Refining a minibinder against a cupin domain

The starting design was a minibinder of 67 residues that lay with two helices against its target, a cupin type-2 domain-containing protein. The structures and binding outcomes described here were all computed, and none came from an assay.

Target sequence: MEPVAQEDAAGEAGLPACRLVRAGASFTGKQGLDYAVGISAESVGARGIHLQLVTIPPGARARAHLHAGHETAIYALSGTSGCWYGARLEHHATVRPGDFFYIPAGVPHLPYNPSPTEPCTAVIARTDPNEQESVVLRPDLDALRPAQGPGPALGPGPDGGPTAPAPGRRGC

Starting binder: NDEEILKDLSEFVKYALENMELKVKGKVYLKDGEFYVEFSEKSRKTDWIRESVNTQIRMYKAEQAAQ

Predicted complex (target, then binder):
């Protein structure tokens, strides 16, 4: 039985070794999303893959972006997120726990968390072994989907659903 | 329209060169109804940008055909 055949090119002598990464360290990417350090060139010297956890805090959204030359696969763990995508962010997906979402290389997208209280978490895999190298921000597209506030149906009122009654509204 | 698409693609190439910190010139132009991108150097990163330009062109054309 032989280990993986790759020697460390950084000048260290030794056999290839499996690497265990325990969650704990985190960073914020170019696109404004929070990542838990996982498998990448930067963490374990990976050469062809990237696998990390991503979190979108309650009410937060990413900057519009794309991944130049690299594909992304997403598996949603918890929380329900939205994602605008397309050349002008004209398409939308709702991504629920247990869903898989595929983002082709070069497709602009803007993920966000519509929940005011619950974070969204997912596993991401990307064909770029580097964590941030292929991220290209699209600030011109951010303006096409302005930051949202709570809608009238999500206001602090007790009914969360029906709006206030007709113009004789009860007390202000 | 083709003029707005040219502007959008040109902005993308600018952002890509900046975000990847490339000291490379890139140009998008329209010739005979087709979009092209050229770079002053070829590298793995400019290949990624070119592929992404081509993807976006296909998306723009698909949106035009749907209308």
């Amino acid at each position: 039985m032989e280990p993986v055949a790759q020697e460390d090119a950084a000048g260290e002598a030794g056999l290839p070794a499996c690497r265990l990464v325990r969650a704990g360290a985190s960073f914020t990417g170019k696109q404004g999303l929070d990542y838990a350090v996982g498998i990448s060139a930067e963490s374990v010297g990976a050469r062809g893959i990237h696998l990390q956890l991503v979190t979108i805090p309650p009410g937060a959204r990413a900057r519009a972006h794309l991944h130049a030359g690299h594909e992304t696969a997403i598996y949603a763990l918890s929380g329900t997120s939205g994602c605008w995508y397309g050349a002008r962010l004209e398409h939308h997906a709702t991504v629920r726990p247990g869903d898989f979402f595929y983002i082709p290389a070069g497709v602009p997208h803007l993920p966000y968390n519509p929940s005011p209280t619950e974070p969204c978490t997912a596993v991401i895999a990307r064909t770029d072994p580097n964590e941030q190298e292929s991220v290209v921000l699209r600030p011109d597209l951010d303006a096409l989907r302005p930051a949202q506030g709570p809608g009238p149906a999500l206001g602090p009122g007790p009914d969360g659903g029906p709006t206030a009654p007709a113009p004789g509204r009860r007390g202000c | 329209n083709d003029e707005e698409i040219l502007k959008d693609l040109s902005e993308f190439v600018k952002y890509a060169l900046e975000n990847m910190e490339l000291k490379v010139k890139g140009k998008v132009y329209l010739k005979d109804g087709e979009f092209y991108v050229e770079f002053s150097e070829k590298s793995r990163k400019t290949d990624w940008i070119r592929e992404s330009v081509n993807t976006q062109i296909r998306m723009y054309k698909a949106e035009q055909a749907a209308q």

On the binder's first helix, Phe12, Tyr15, Ala16 and Asn19 followed the target stretch from Val136 to Asp140, while Asp8 formed a salt bridge with target Arg88. On the second, Arg44 paired with target Glu133, Trp48 and Ser52 met the target loop around Gly69, and Gln56 hydrogen-bonded to target Arg138. Binder Met59 and Tyr60 rested near target Ala87. Every swap was made in the binder, and each variant was compared with the baseline, the best design up to that point.

The first variant carried tyrosine in place of Lys45 and leucine in place of Ser52, and predicted affinity fell steeply. On the second helix, Lys45 had grazed target Glu133 and Ser52 had hydrogen-bonded to the backbone of target Gly69. The variant could not be placed confidently on the target. Lost polar groups or added bulk might have been responsible, but neither swap could be singled out.

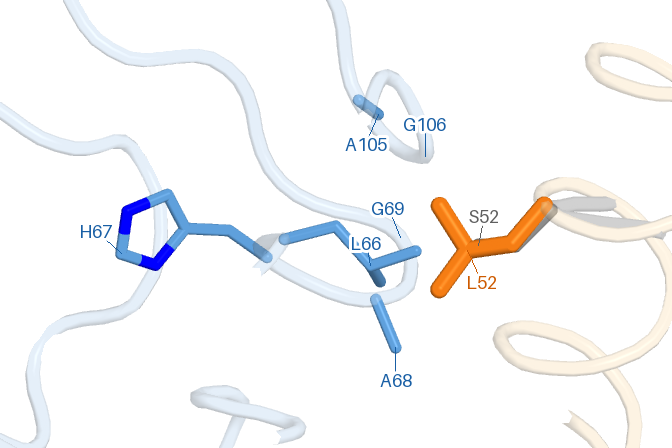
Leucine in place of Ser52, overlaid on the baseline pose near target Leu66, Ala68 and Gly69, with the old side chain gray, the new one orange and target residues blue. Throughout, dashed lines are the polar contacts of just the one model drawn; the text follows the consensus of the predictions, so the two can differ.

Methionine in place of Ile5 was predicted to diminish binding greatly. This first-helix isoleucine had only brushed target Arg88, yet the variant had no reliable binding position. So faint a contact did not explain the loss.

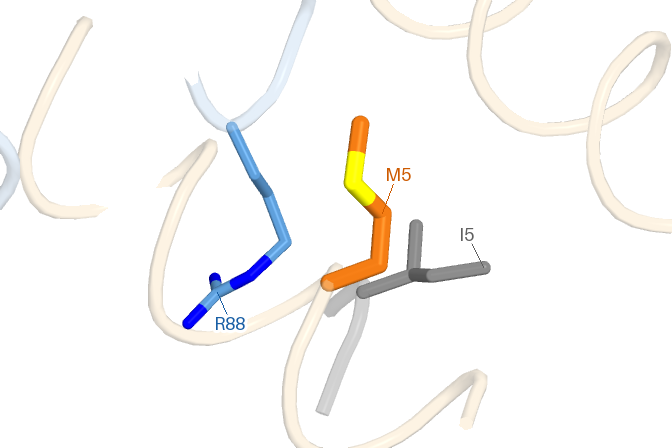
Methionine in place of Ile5, beside target Arg88.

With leucine in place of Met20, predicted affinity rose. The methionine had loosely touched target Ala68, Glu133, Ser134 and Val136, whereas leucine packed against Ser134 and Val136. Binder Lys45 also gained a salt bridge with target Glu133. Leucine is as nonpolar as methionine but branched and less flexible, which probably let it settle more firmly. This variant became the baseline.

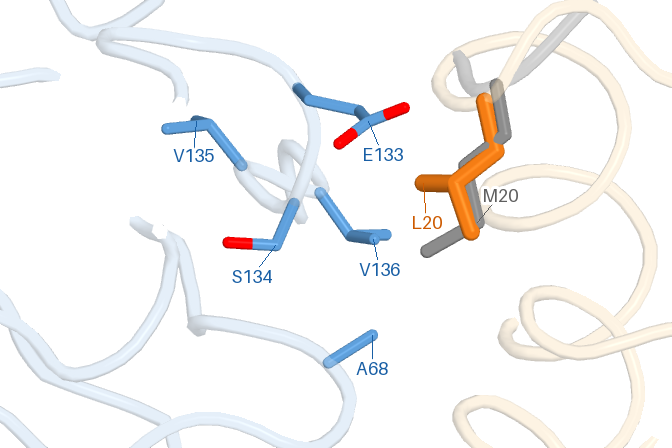
Leucine in place of Met20, near target Ser134 and Val136.

Serine in place of Asp8, together with aspartate in place of Trp48, was predicted to boost binding. Asp8 had paired with target Arg88 but also lain near the like charge of target Asp140; the neutral serine hydrogen-bonded to target Arg138 instead. Asp48 kept the tryptophan's packing on target Ala68 and Gly69 without reaching His70, Glu133 or Ser134. Elsewhere, binder Arg44 lost its salt bridge, Lys45 its packing on target Glu133, and Met59 its packing on target Ala87. Relief of charge repulsion may have outweighed these losses, although the swaps were never separated. Both were carried forward.

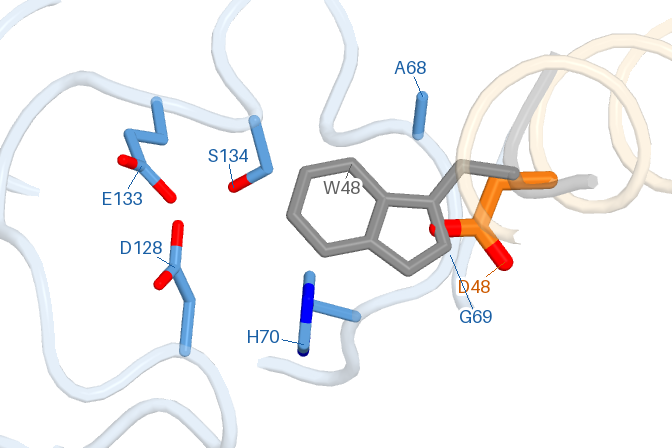
Aspartate in place of Trp48, near target Ala68, Gly69, His70 and Glu133.

Lysine in place of Glu3 left predicted affinity essentially unchanged. Neither side chain, near the start of the first helix, made steady contact with the target, which probably explains why a charge reversal mattered so little. The baseline kept its glutamate.

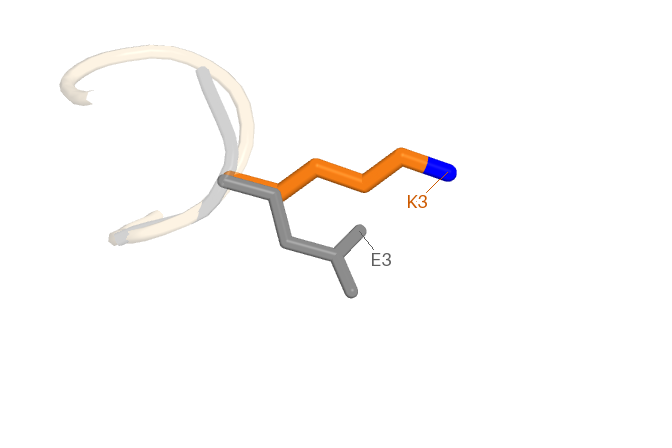
Lysine in place of Glu3, with no target residue close enough to draw.

Predicted affinity fell with serine in place of Asn19. The asparagine had packed on target Val136 and hydrogen-bonded to the backbone of target Leu137. Serine retained the packing, and its own backbone bonded to target Lys30, but the link to Leu137 was gone, presumably beyond the shorter side chain's reach. Binder Glu63 also lost its packing on target Glu90. Asn19 stayed.

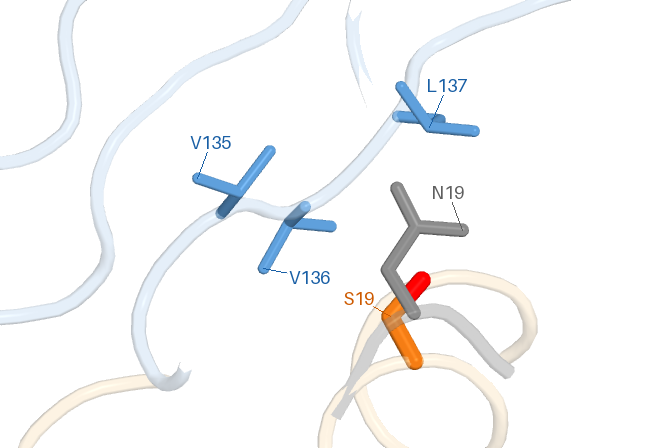
Serine in place of Asn19, beside target Val136 and Leu137.

Alanine in place of Ser52 was predicted to boost binding. In this baseline the serine no longer held its original hydrogen bond and merely skimmed target Leu66, Ala68, Gly69 and Gly106. Alanine lightly touched Leu66 and Gly106, and binder Lys45 regained its packing on target Glu133. A hydroxyl without a partner offers little at an interface, and alanine favors helices, so either effect could have helped. The swap joined the baseline.

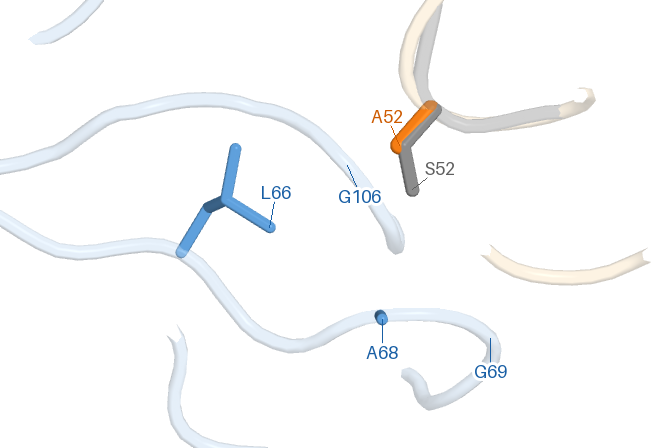
Alanine in place of Ser52, near target Leu66, Ala68, Gly69 and Gly106.

Arginine in place of Glu63 made no appreciable difference to predicted affinity. The glutamate, late in the second helix, had sat close to target Glu90, while the arginine packed on target Arg88. One like-charged neighbor had thus been traded for another, perhaps with no net benefit, and Glu63 was retained.

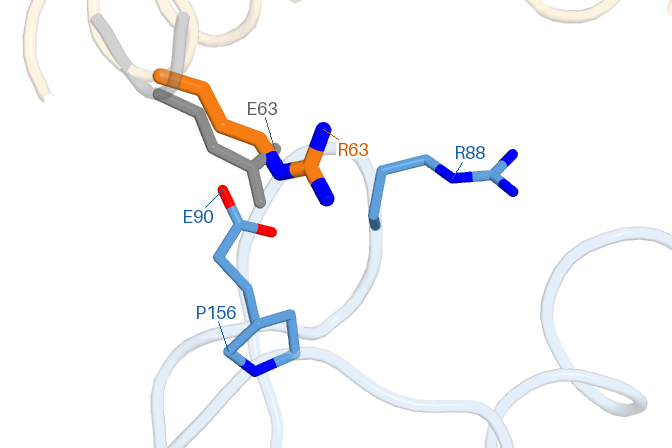
Arginine in place of Glu63, near target Arg88 and Glu90.

Tyrosine in place of Lys45, this time alone, was predicted to diminish binding sharply. Lysine had both packed against target Glu133 and formed a salt bridge with it, whereas the uncharged ring hardly reached it. On the other helix, binder Asn19 lost its hydrogen bonds to target Lys30 and Leu137, and Leu20 slipped off target Ser134. The charge pair therefore seemed to steady this whole end of the interface, and the lysine was kept.

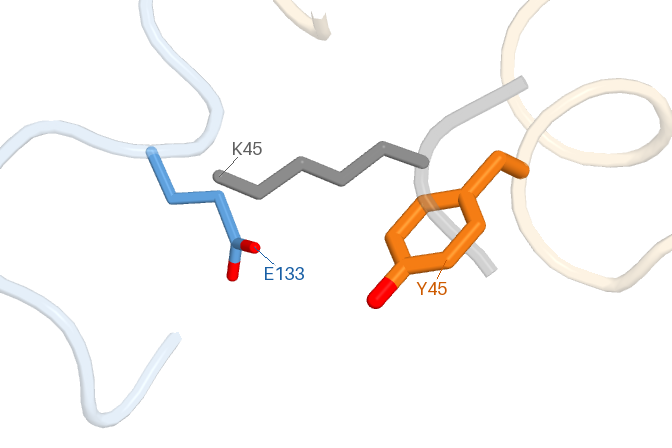
Tyrosine in place of Lys45, beside target Glu133.

A variant combining tryptophan in place of Phe12 with methionine in place of Arg44 showed a large fall in predicted affinity. Phe12 had nestled against target Leu66, Val136 and Arg138, while Arg44 no longer had a steady partner. No dependable model of the complex emerged. The larger ring may have overfilled the phenylalanine's space, but an effect of the methionine could not be excluded.

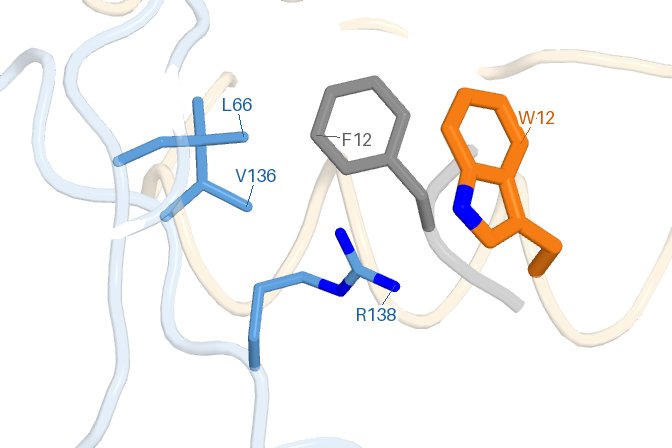
Tryptophan in place of Phe12, overlaid on the baseline pose near target Leu66, Val136 and Arg138.

Asparagine in place of Tyr15, paired with lysine in place of Glu63, was predicted to diminish binding severely. The tyrosine had lain against target Pro139 and Asp140; asparagine only brushed target Val136, Leu137 and Pro139, and binder Asn19 lost its backbone bond to target Lys30. Lys63 packed on target Glu90. Aromatic rings stack well on proline, and position 63 had already tolerated a positive charge, so the missing ring was the likelier cause, though an unproven one.

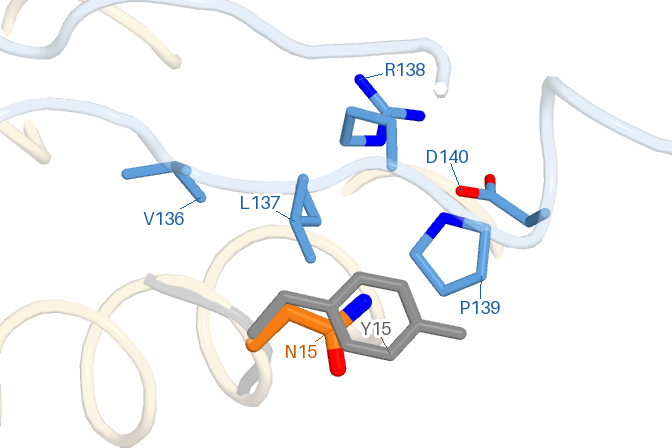
Asparagine in place of Tyr15, near target Leu137, Pro139 and Asp140.

Predicted affinity fell a long way with valine in place of Ala16. The alanine's methyl group had packed directly on target Val136, and the variant's position on the target was uncertain. Valine branches close to the backbone and suits helices less well, so it may have wedged the surfaces apart or disturbed the first helix.

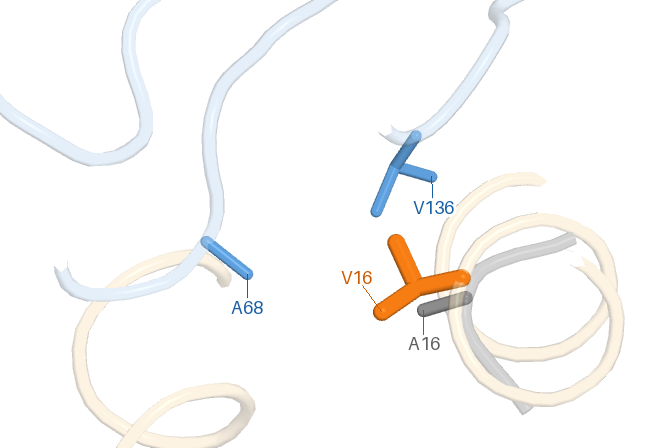
Valine in place of Ala16, overlaid on the baseline pose near target Ala68 and Val136.

The next variant had arginine in place of Tyr15 and tyrosine in place of Arg44, and its predicted affinity fell heavily. It gave up the ring that had covered target Pro139 and Asp140, and no trustworthy arrangement was found. Arg44 had lacked steady target contact, which again cast suspicion on position 15 without isolating it.

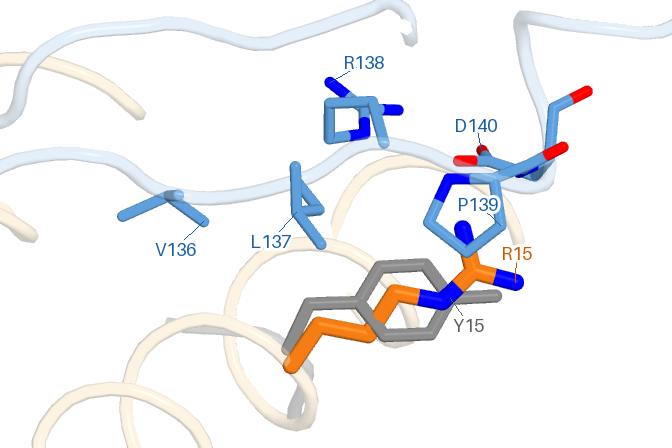
Arginine in place of Tyr15, overlaid on the baseline pose near target Pro139 and Asp140.

Aspartate in place of Gln56 was predicted to diminish binding drastically. The glutamine had packed on target Pro108 and hydrogen-bonded to target Arg138, and the variant could not be positioned with confidence. Although an acid might seem a natural partner for arginine, aspartate is shorter and may have left its charge in a partly nonpolar space without reaching that partner.

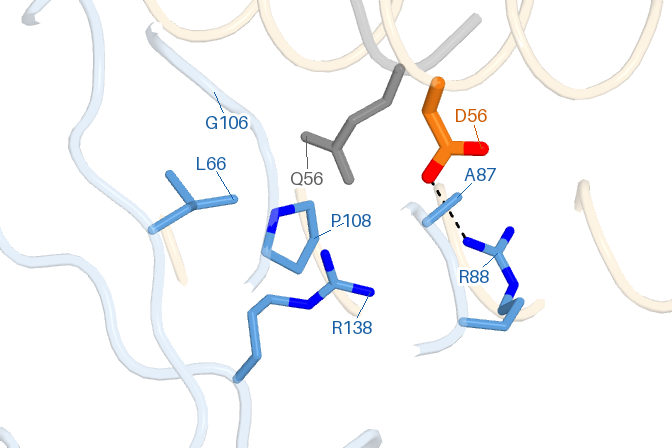
Aspartate in place of Gln56, near target Leu66, Pro108 and Arg138.

Glutamine in place of Leu20 brought a steep fall in predicted affinity. It made a hydrogen bond to the backbone of target Glu133 but gave up leucine's packing on target Ser134 and Val136. Binder Asn19 lost its hydrogen bonds, and Tyr15 came away from target Asp140. The new polar link was apparently a poor exchange for nonpolar packing that held the first helix in position.

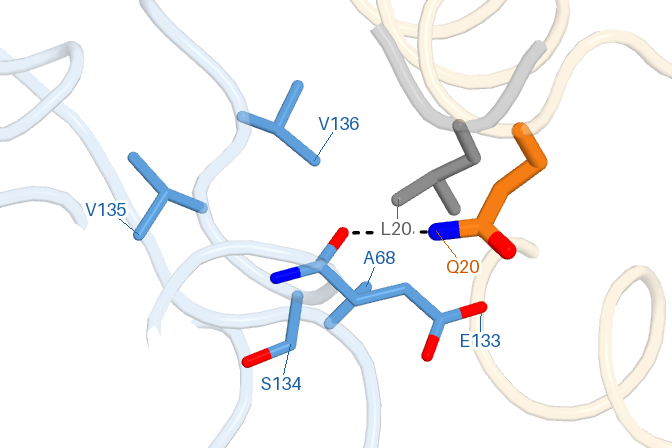
Glutamine in place of Leu20, near target Glu133, Ser134 and Val136.

With serine in place of Ala16, predicted affinity fell markedly. Firm contact with target Val136 became a light touch, and binder Lys45 lost its packing on target Glu133. A hydroxyl is a poor match for a valine surface. Taken with the earlier valine swap, this suggested that position 16 needed to be both small and nonpolar.

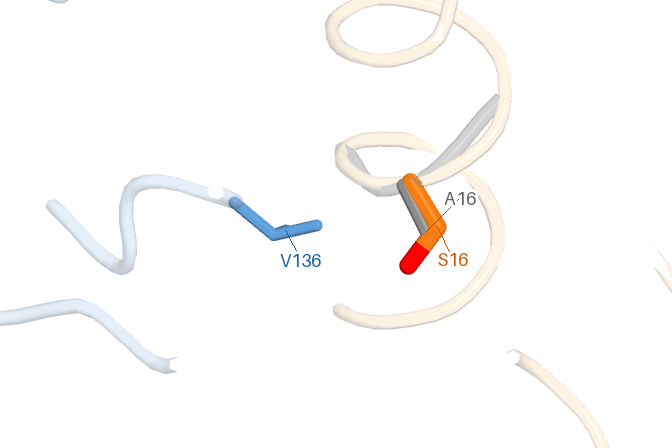
Serine in place of Ala16, beside target Val136.

Tyrosine in place of Gln56 was predicted to diminish binding greatly. The glutamine's contacts with target Pro108 and Arg138 gave way to a complex too uncertain to interpret. Since a shorter side chain had also fared badly, the site probably depended on glutamine's particular length and its neutral amide.

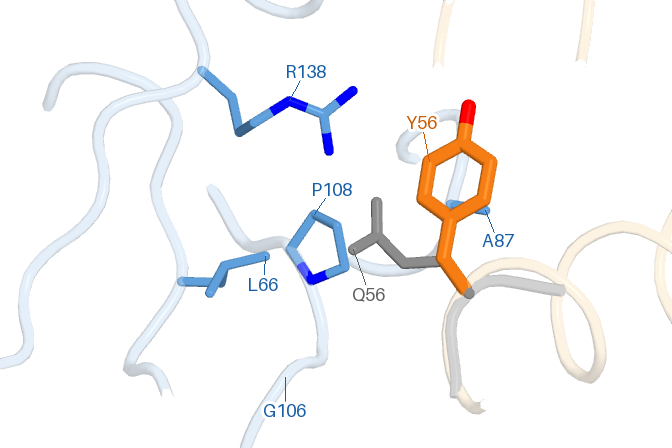
Tyrosine in place of Gln56, overlaid on the baseline pose near target Pro108 and Arg138.

Leucine in place of Tyr60 caused a large fall in predicted affinity. It packed on target Ala87 and Arg88 just as the tyrosine had, so the local contacts did not account for the result. Binder Ser8 did lose its hydrogen bond to target Arg138, hinting that the tyrosine helped to organize its surroundings.

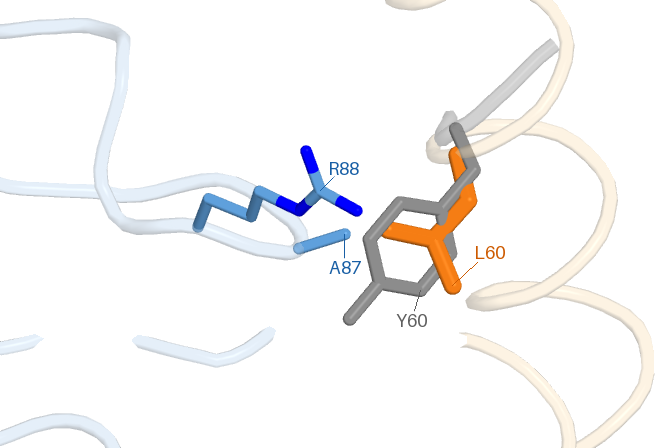
Leucine in place of Tyr60, beside target Ala87 and Arg88.

Isoleucine in place of Gln56, with phenylalanine in place of Tyr60, was predicted to diminish binding sharply. Isoleucine, which has no polar side-chain group, only skimmed target Arg138, Pro108 and their neighbors. Phenylalanine preserved the packing on target Ala87 and Arg88, but the binder shifted and its Ser8 again lost the bond to target Arg138. Removing either the amide or the tyrosine hydroxyl could have contributed.

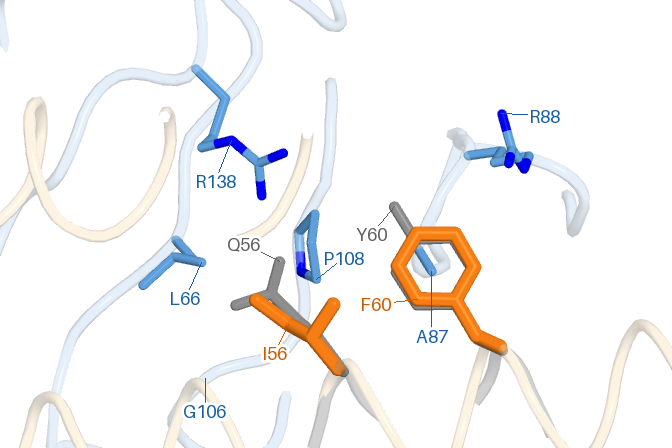
Isoleucine in place of Gln56 and phenylalanine in place of Tyr60, near target Ala87, Arg88, Pro108 and Arg138.

The best design overall therefore carried serine in place of Asp8, leucine in place of Met20, aspartate in place of Trp48 and alanine in place of Ser52. Its interface was modelled with confidence, and its predicted affinity was far above that of the starting design.

Final binder: NDEEILKSLSEFVKYALENLELKVKGKVYLKDGEFYVEFSEKSRKTDDIREAVNTQIRMYKAEQAAQ

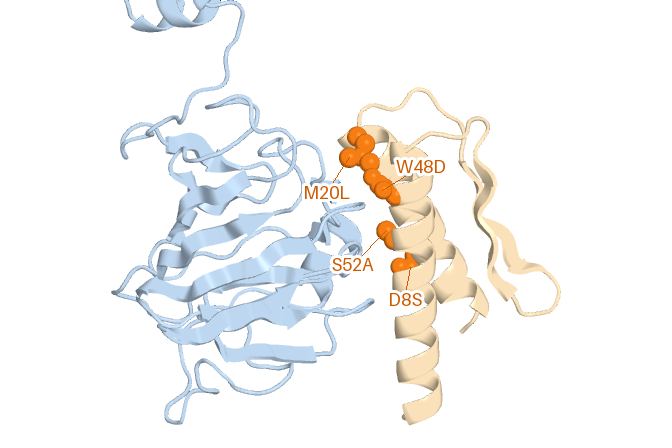
The final complex, with the target pale blue, the binder pale orange and the side chains that differ from the start shown as orange spheres.

For this target, the predictions favored a first helix fitted closely around target Val136, with a small nonpolar residue at binder position 16, leucine at 20, and an asparagine at 19 that reached the backbone of target Leu137. The aromatic rings of binder Phe12 and Tyr15 were best retained, although both were changed only in paired swaps. On the second helix, the predictions favored lysine at 45 opposite target Glu133, alanine at 52, glutamine at 56 between target Pro108 and Arg138, and tyrosine at 60 against target Ala87 and Arg88. Ser8 and Asp48 were favored as a pair.

Binder positions 3 and 63 tolerated charge reversal. The predictions argued against polar groups at 16 and 20, extra bulk at 16 and 56, a shorter side chain at 19 or 56, and an uncharged ring at 45. They also disfavored methionine in place of Ile5, so even a residue with little target contact was not necessarily free to change.